Target, a SiaC family regulatory phosphoprotein from Reichenbachiella sp. (possibly a single domain of it): MLRNHLQAIDAYKLRSYMIEETSTTPFAGISVIDNSLLIQGQIYLSLKMSAFRTKVLELLDSYYNHGNRLKKIRIDLDIMETGSLGWIYQVLTKVWSERSALEEVEIIWYYDREHLGGLREGQKISSRSGIPMTFISKS

Starting design, an 89-residue helical minibinder: MTKEEKKKLLRDQIAEVAEAIEKVRKAKENGDPTAYKKAEDIEFFIGELLRFVPEIDDDDPDSTKSLREALEEFRKAVRKLKKEIEKEQ

This is the structural model for those sequences.
């Protein structure tokens, strides 16, 4: 009991800019060492993704309020047939609006060559938002 | 997914929206400070569901019309609820 309590406290301290992956929501975490945001995992059409969106936006607000500026975002998602990407649009728009005038934010969208739907979704988001992205095959 | 599986998924999610709206109304009545954010999450999700509707069945637009209309009515209800919460906060 005490060991598990101490482990939970330590994990929280180590994950101050983290949102743990669940069965229905992806991982999101910001490294303050290289100022990069990683969003990785599966997405699903679920009300929990809307709550996840809120948590990511709040995590970014906290990060920016501590005087940090993001240099990179890496989007590494397994896009399920029924997944929705509207929340990513909001996250990307927030990051783009908060970027330094002197320093561009690199936005990397990973895709699987065997499932080009993910590439097409990223290209669609980039085109509609006007936010430039780098597309990298992970397979 | 088949057309029928997509329709079932949407009907199930609409039921979840209805339940979530009622939970926000109760949270509002109880003075829960998170009520507004919960309403925002619901409104966003309704938007996602509305974008999913055209992907279901273009062979029978009437079968998806009633689902879209239900979602539009819930969106109106959530927007009204958000305004009521703002007046109290």
């Amino acid at each position: 009991m005490l060991r598990n309590h101490l482990q939970a406290i330590d994990a929280y301290k180590l994950r101050s800019y983290m949102i743990e992956e669940t069965s229905t929501t992806p991982f999101a975490g910001i490294s303050v060492i290289d100022n990069s945001l990683l969003i990785q995992g599966q997405i699903y059409l679920s009300l929990k993704m809307s709550a996840f969106r809120t948590k990511v936006l709040e995590l970014l607000d906290s990060y920016y309020n501590h005087g940090n500026r993001l240099k990179k975002i890496r989007i590494d998602l397994d896009i399920m047939e029924t997944g929705s990407l509207g929340w990513i649009y909001q996250v990307l728009t927030k990051v783009w609006s908060e970027r330094s005038a002197l320093e561009e934010v690199e936005i990397i969208w990973y895709y699987d060559r065997e499932h080009l739907g993910g590439l097409r979704e990223g290209q669609k988001i980039s085109s509609r938002s006007g936010i430039p992205m780098t597309f990298i095959s992970k397979s | 997914m088949t057309k029928e599986e997509k329709k079932k998924l949407l009907r199930d999610q609409i039921a979840e929206v209805a339940e979530a709206i009622e939970k926000v109304r109760k949270a509002k009545e109880n003075g829960d400070p998170t009520a507004y954010k919960k309403a925002e999450d619901i409104e966003f999700f309704i938007g996602e569901l509305l974008r999913f509707v055209p992907e279901i069945d273009d062979d029978d637009p009437d079968s998806t019309k009633s689902l879209r209309e239900a979602l539009e009515e819930f969106r109106k209800a959530v927007r009204k609820l958000k305004k009521e919460i703002e007046k109290e906060q």

The binder lays its second helix across the target's helical residues S50, R53, T54, E58, G86 and W87, reaching the loops around target L45 and E81. Binder F44, F45, L49 and F52 supply nonpolar contacts, while K37, D41 and E48 make polar ones. All structures and changes in binding here are computed, and none is measured. Substitutions always refer to the binder.

## Candidate 1

E40S+L49V+R51L is predicted to diminish binding sharply, and no reliable complex emerges. All three sit on helix 2, where L49 rests against target L45, and E40 and R51 only graze target R53 and G86. Valine's shorter reach could be costly, but so could removing either charge.

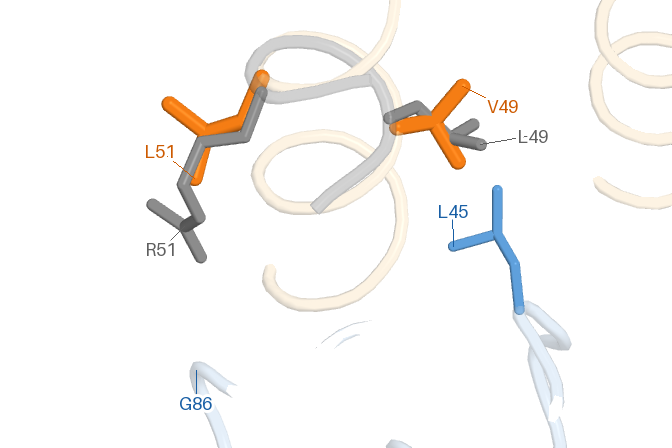
L49V and R51L near target L45 and G86, with old side chains gray, new ones orange and target residues blue. Throughout, dashed lines are the polar contacts of just the one model drawn; a bond that most other predictions lack is treated as absent in the text.

## Candidate 2

With M1K+K37R+E40D, predicted affinity is higher, and this becomes the running best. At the binder's N-terminus, K1 trades methionine's packing and backbone hydrogen bond with target E81 for a salt bridge. R37 keeps the bridge to target E58 and also lies against target T54, while D40 turns a glancing contact with target R53 into a salt bridge. Better charge pairing plausibly explains the joint gain.

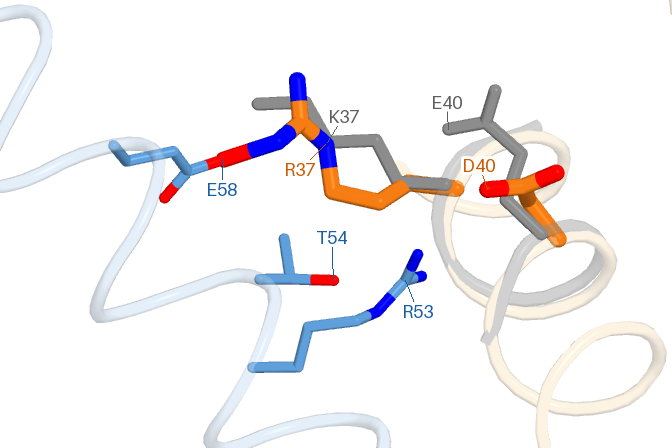
K37R and E40D with target R53, T54 and E58.

## Candidate 3

L9I+E55D is predicted to be harmful. On helix 1, isoleucine loses leucine's contact with target E81, and on helix 2 the shorter D55 gives up a hydrogen bond to target T82. Binder Q13 gains a hydrogen bond to the backbone of target L45, apparently too little to compensate.

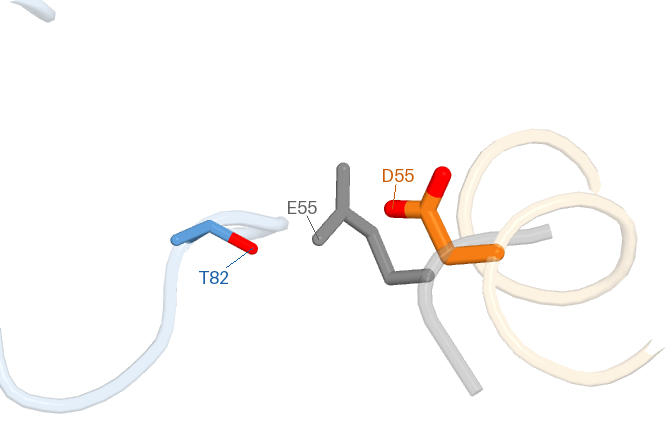
E55D beside target T82.

## Candidate 4

L9K+K65E+A70L is less likely to bind, by the model. K9 replaces packing against target E81 with a salt bridge, and binder Q13 again bonds to target L45, but binder D41 loses its backbone hydrogen bond with target S50. Positions 65 and 70, on helix 3, have no lasting target contact, so any effect of theirs is probably indirect.

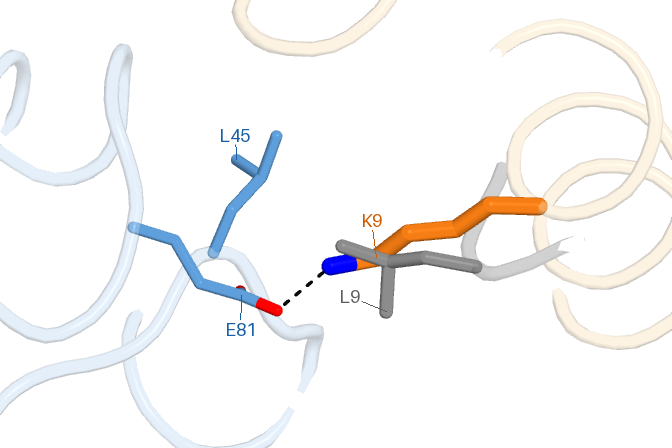
L9K with target L45 and E81.

## Candidate 5

Predicted affinity is lower for E48S+E55D+E88Q. Binder E48 hydrogen-bonds to the backbone of target G86, whereas the small serine only brushes target L45 and G83. D55 touches target T82 without glutamate's hydrogen bond, and position 88 on helix 3 stays off the interface. The lost polar contacts may explain the drop.

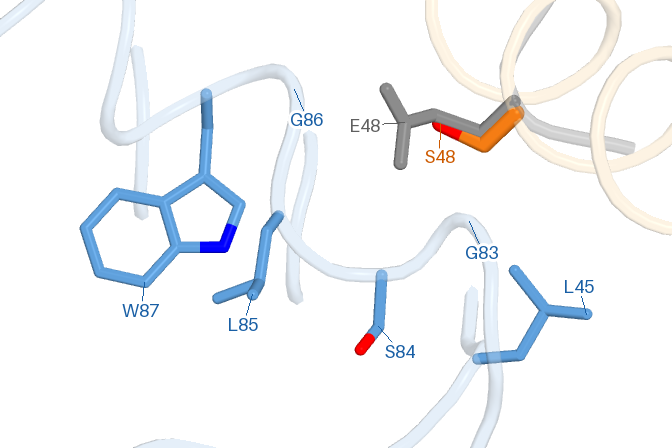
E48S near target L45, G83 and G86.

## Candidate 6

F44N+E48K+L49M is predicted to be very harmful, leaving no dependable pose. Binder F44 normally spreads across target S50, R53, G86, W87 and Q90, a surface that a small polar asparagine is unlikely to cover. Lysine also reverses the charge facing target G86, and methionine alters the contact with target L45.

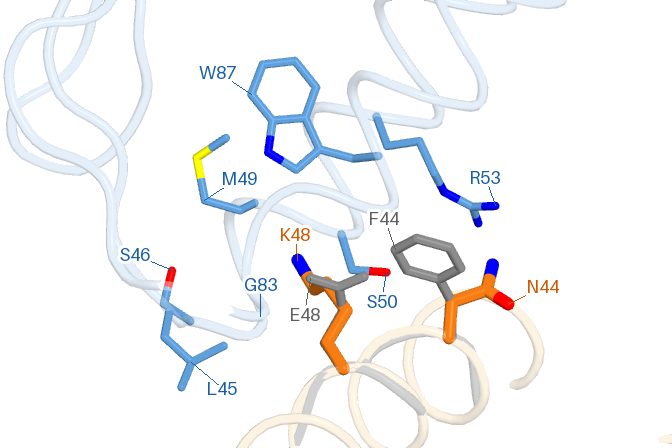
F44N and E48K laid onto the earlier pose, near target L45, S50, R53 and W87.

## Candidate 7

E48D+F52Y is predicted to boost binding, and both join the running best. D48 gives up the hydrogen bond to target G86 and only skims target L45, G83, S84 and G86. Y52 leans on target L45 just as phenylalanine does. The contacts do not explain this gain, though the chemistry is conserved: one acid and one aromatic ring.

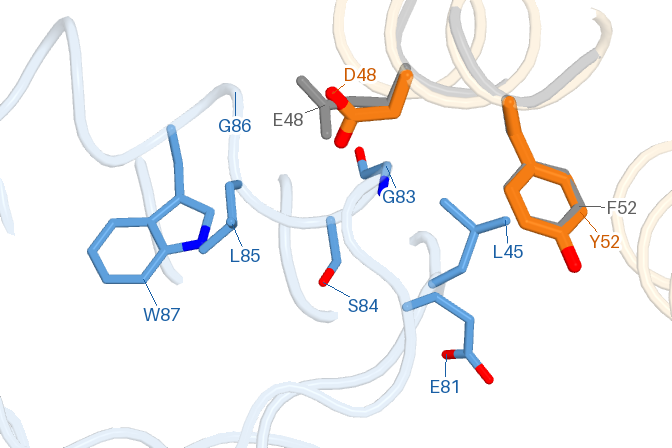
E48D and F52Y near target L45, G83, S84 and G86.

## Candidate 8

L9K+D48S+Y52F has lower predicted affinity than the new running best. K9 bridges to target E81 and binder Q13 bonds to target L45, but binder K1 loses its own bridge and D41 its backbone bond with target S50. F52 still meets target L45, which S48 merely grazes. Any of the three substitutions could be responsible.

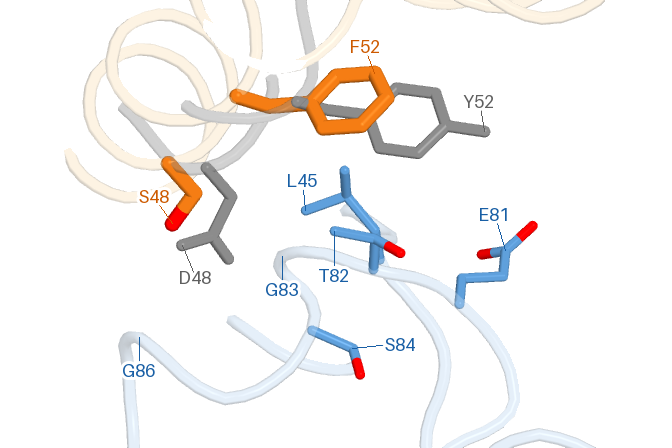
Y52F and D48S near target L45, G83, S84 and G86.

## Candidate 9

By the model, D41T+D48T+L49F is far less likely to bind, and its placement is uncertain. Binder D41 ties together target S50, R53 and T54, and threonine cannot reproduce its salt bridge with the arginine. The candidate also removes the acid at 48 and enlarges the side chain facing target L45.

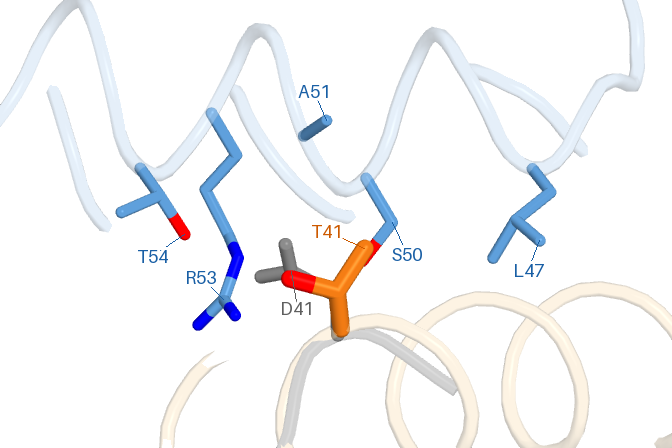
D41T laid onto the earlier pose, near target S50, R53 and T54.

## Candidate 10

Predicted affinity is much lower with D41Y+F44M+F45Y, which yields no trustworthy complex. Tyrosine puts a bulky ring in D41's polar niche, methionine removes the flat ring at 44, and Y45 adds a hydroxyl where phenylalanine covers target L45, S46 and L47. With the center of helix 2 so altered, no single cause stands out.

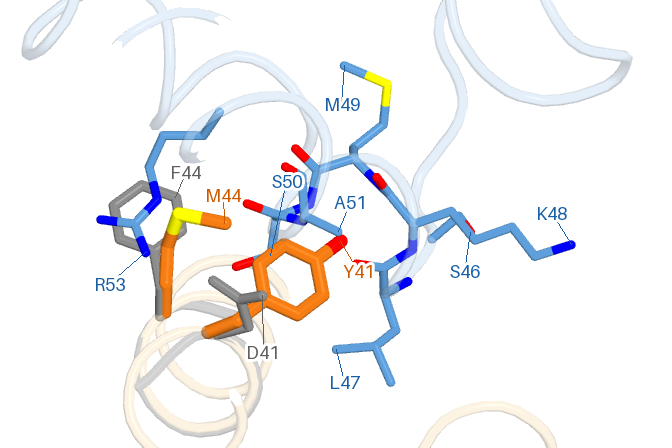
D41Y and F44M laid onto the earlier pose, near target L47, S50 and R53.

## Candidate 11

D41F+L49F+Y52V is predicted to diminish binding greatly, again without a settled pose. Phenylalanine at 41 can neither pair with target R53 nor hydrogen-bond through its side chain to target T54. Both other substitutions probably change the fit around target L45, one adding bulk and one removing it.

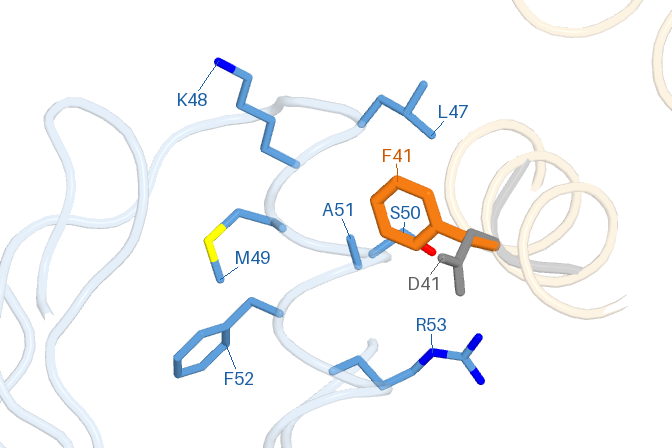
D41F laid onto the earlier pose, near target S50, A51 and R53.

## Candidate 12

D41E+F44W is predicted to be harmful, though a pose survives. E41 keeps the backbone bond with target S50 and touches target A51, but loses the links to target R53 and T54. W44 contacts target R53 and Q90 while leaving target S50, G86 and W87. Binder F45 gains a backbone bond with target S50. Size appears to matter here even when the chemistry is retained.

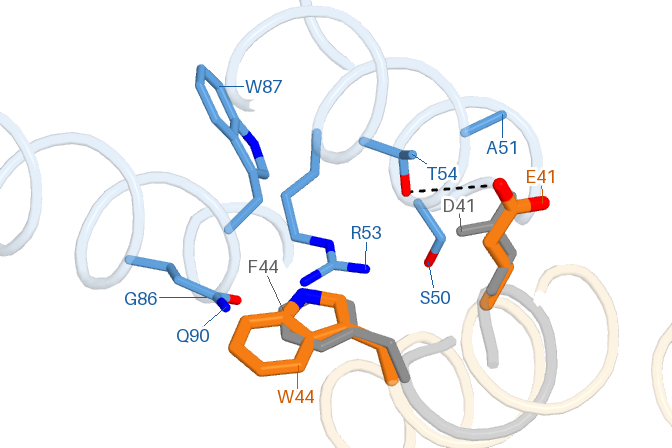
D41E and F44W with target S50, R53, T54, W87 and Q90.

## Candidate 13

L9M+F44W+L49H is much less likely to bind, by the model, which cannot place it reliably. Besides repeating the tryptophan, it changes the leucine touching target E81 and sets a polar histidine against target L45. W44 is compatible with a pose in candidate 12, so the other substitutions probably contribute.

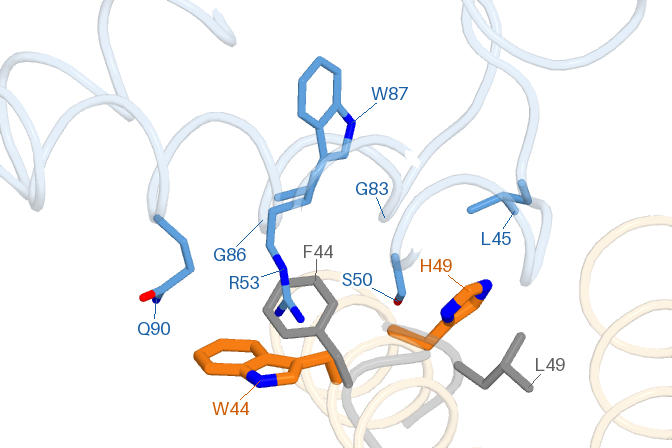
F44W and L49H near target L45, R53, W87 and Q90.

## Candidate 14

For D48S+R51V, predicted affinity is lower. S48 still brushes target L45 and G83 but no longer reaches target S84 or G86, and V51 loses arginine's faint contact with G86. Binder F45 gains a backbone bond with target S50. The thinner coverage around target G86 may outweigh that gain.

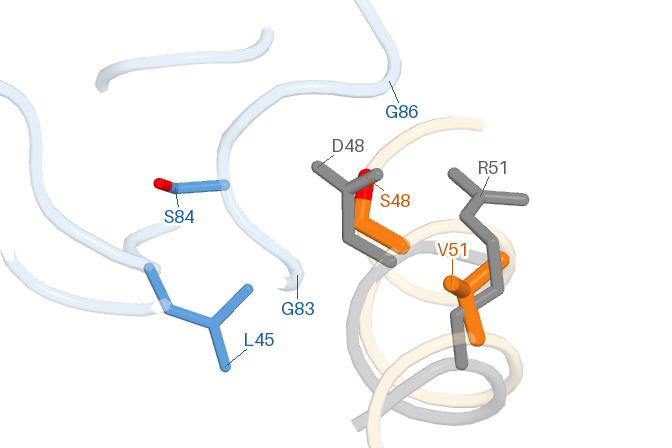
D48S and R51V near target L45, G83, S84 and G86.

## Candidate 15

D41F+F45R+D48R is predicted to be severely harmful, and no convincing pose remains. It removes the acid paired with target R53, puts a charge where a ring covers target L45 and L47, and reverses the charge near target G86. Each is a plausible mismatch.

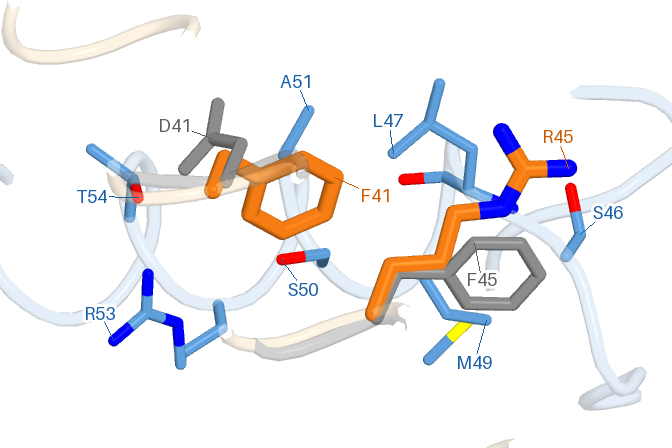
D41F and F45R laid onto the earlier pose, near target L47, S50, R53 and T54.

## Candidate 16

Predicted affinity is far lower with D48S+Y52F+E88M, although the binder stays docked. S48 only skims target L45 and G83, F52 touches target L45 and E81, and M88 remains off the interface. Binder F45 again gains its backbone bond with target S50. These modest contact changes do not account for so large a loss.

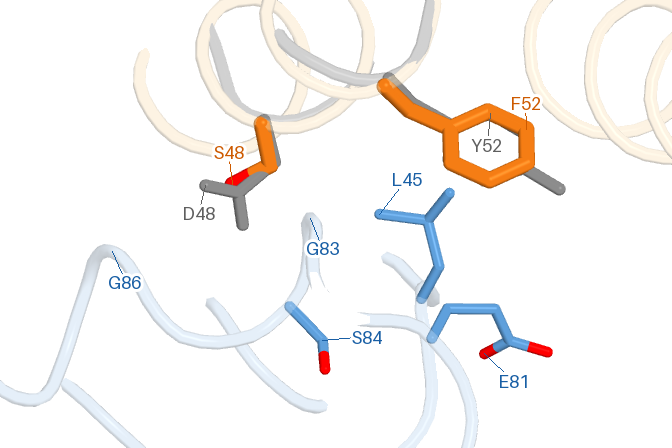
Y52F and D48S near target L45, E81, G83 and G86.

## Candidate 17

L9K+E55D+R68K is predicted to be helpful and becomes the running best. K9 takes over the salt bridge to target E81 from binder K1, Q13 bonds to the backbone of target L45, and D48 settles against that leucine. D55 exchanges its predecessor's hydrogen bond to target T82 for a light touch, and position 68 on helix 3 has no lasting target contact. L9K and E55D both appear in losing candidates too, so their value may depend on what accompanies them.

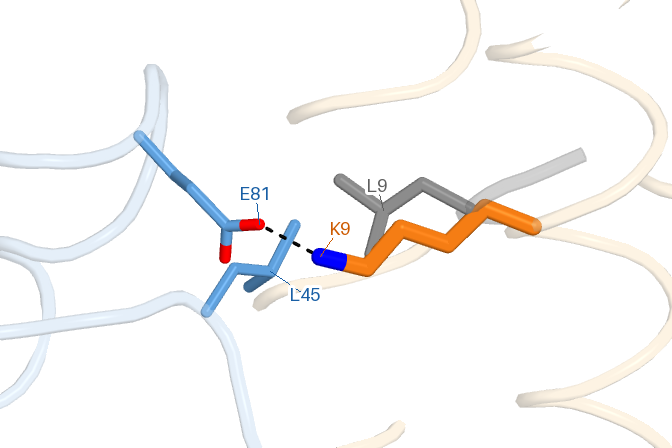
L9K with target L45 and E81.

## What the predictions favor

The best design overall is candidate 17, carrying M1K+L9K+K37R+E40D+E48D+F52Y+E55D+R68K. Its predicted binding is far better than the starting design's, and its interface is modelled with confidence.

Final sequence: KTKEEKKKKLRDQIAEVAEAIEKVRKAKENGDPTAYRKADDIEFFIGDLLRYVPDIDDDDPDSTKSLKEALEEFRKAVRKLKKEIEKEQ

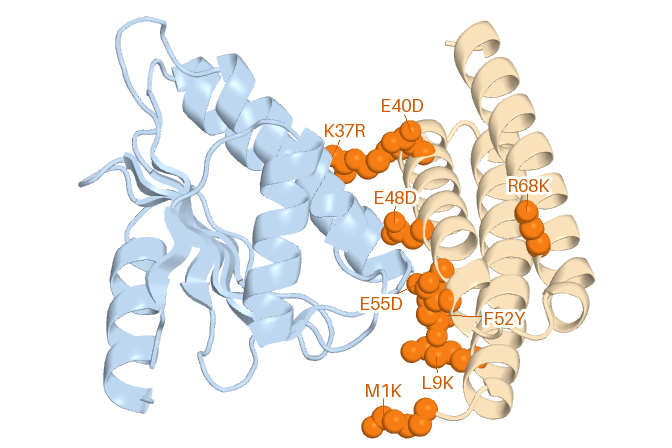
The final complex, with the target pale blue, the binder pale orange and side chains that differ from the start as orange spheres.

The predictions favor a nonpolar center on helix 2: phenylalanine at 44 over target S50, R53, G86 and W87, phenylalanine at 45 along target L45 to L47, and leucine at 49 with tyrosine at 52 against target L45. Around it they favor matched charges. Binder D41 links target S50, R53 and T54, D40 also pairs with R53, R37 meets target E58, and a lysine at 9 or 1 meets target E81. Position 48 does best as an acid, with aspartate in the best design, and binder Q13 adds a bond to the backbone of target L45.

Avoid replacing binder D41, F44, F45 or L49, even with similar residues, and avoid serine, threonine or a positive charge at 48. Every candidate making such a change is predicted to bind less well. Since substitutions always come in groups, these preferences are inferred from recurring patterns, and no single substitution's effect is isolated.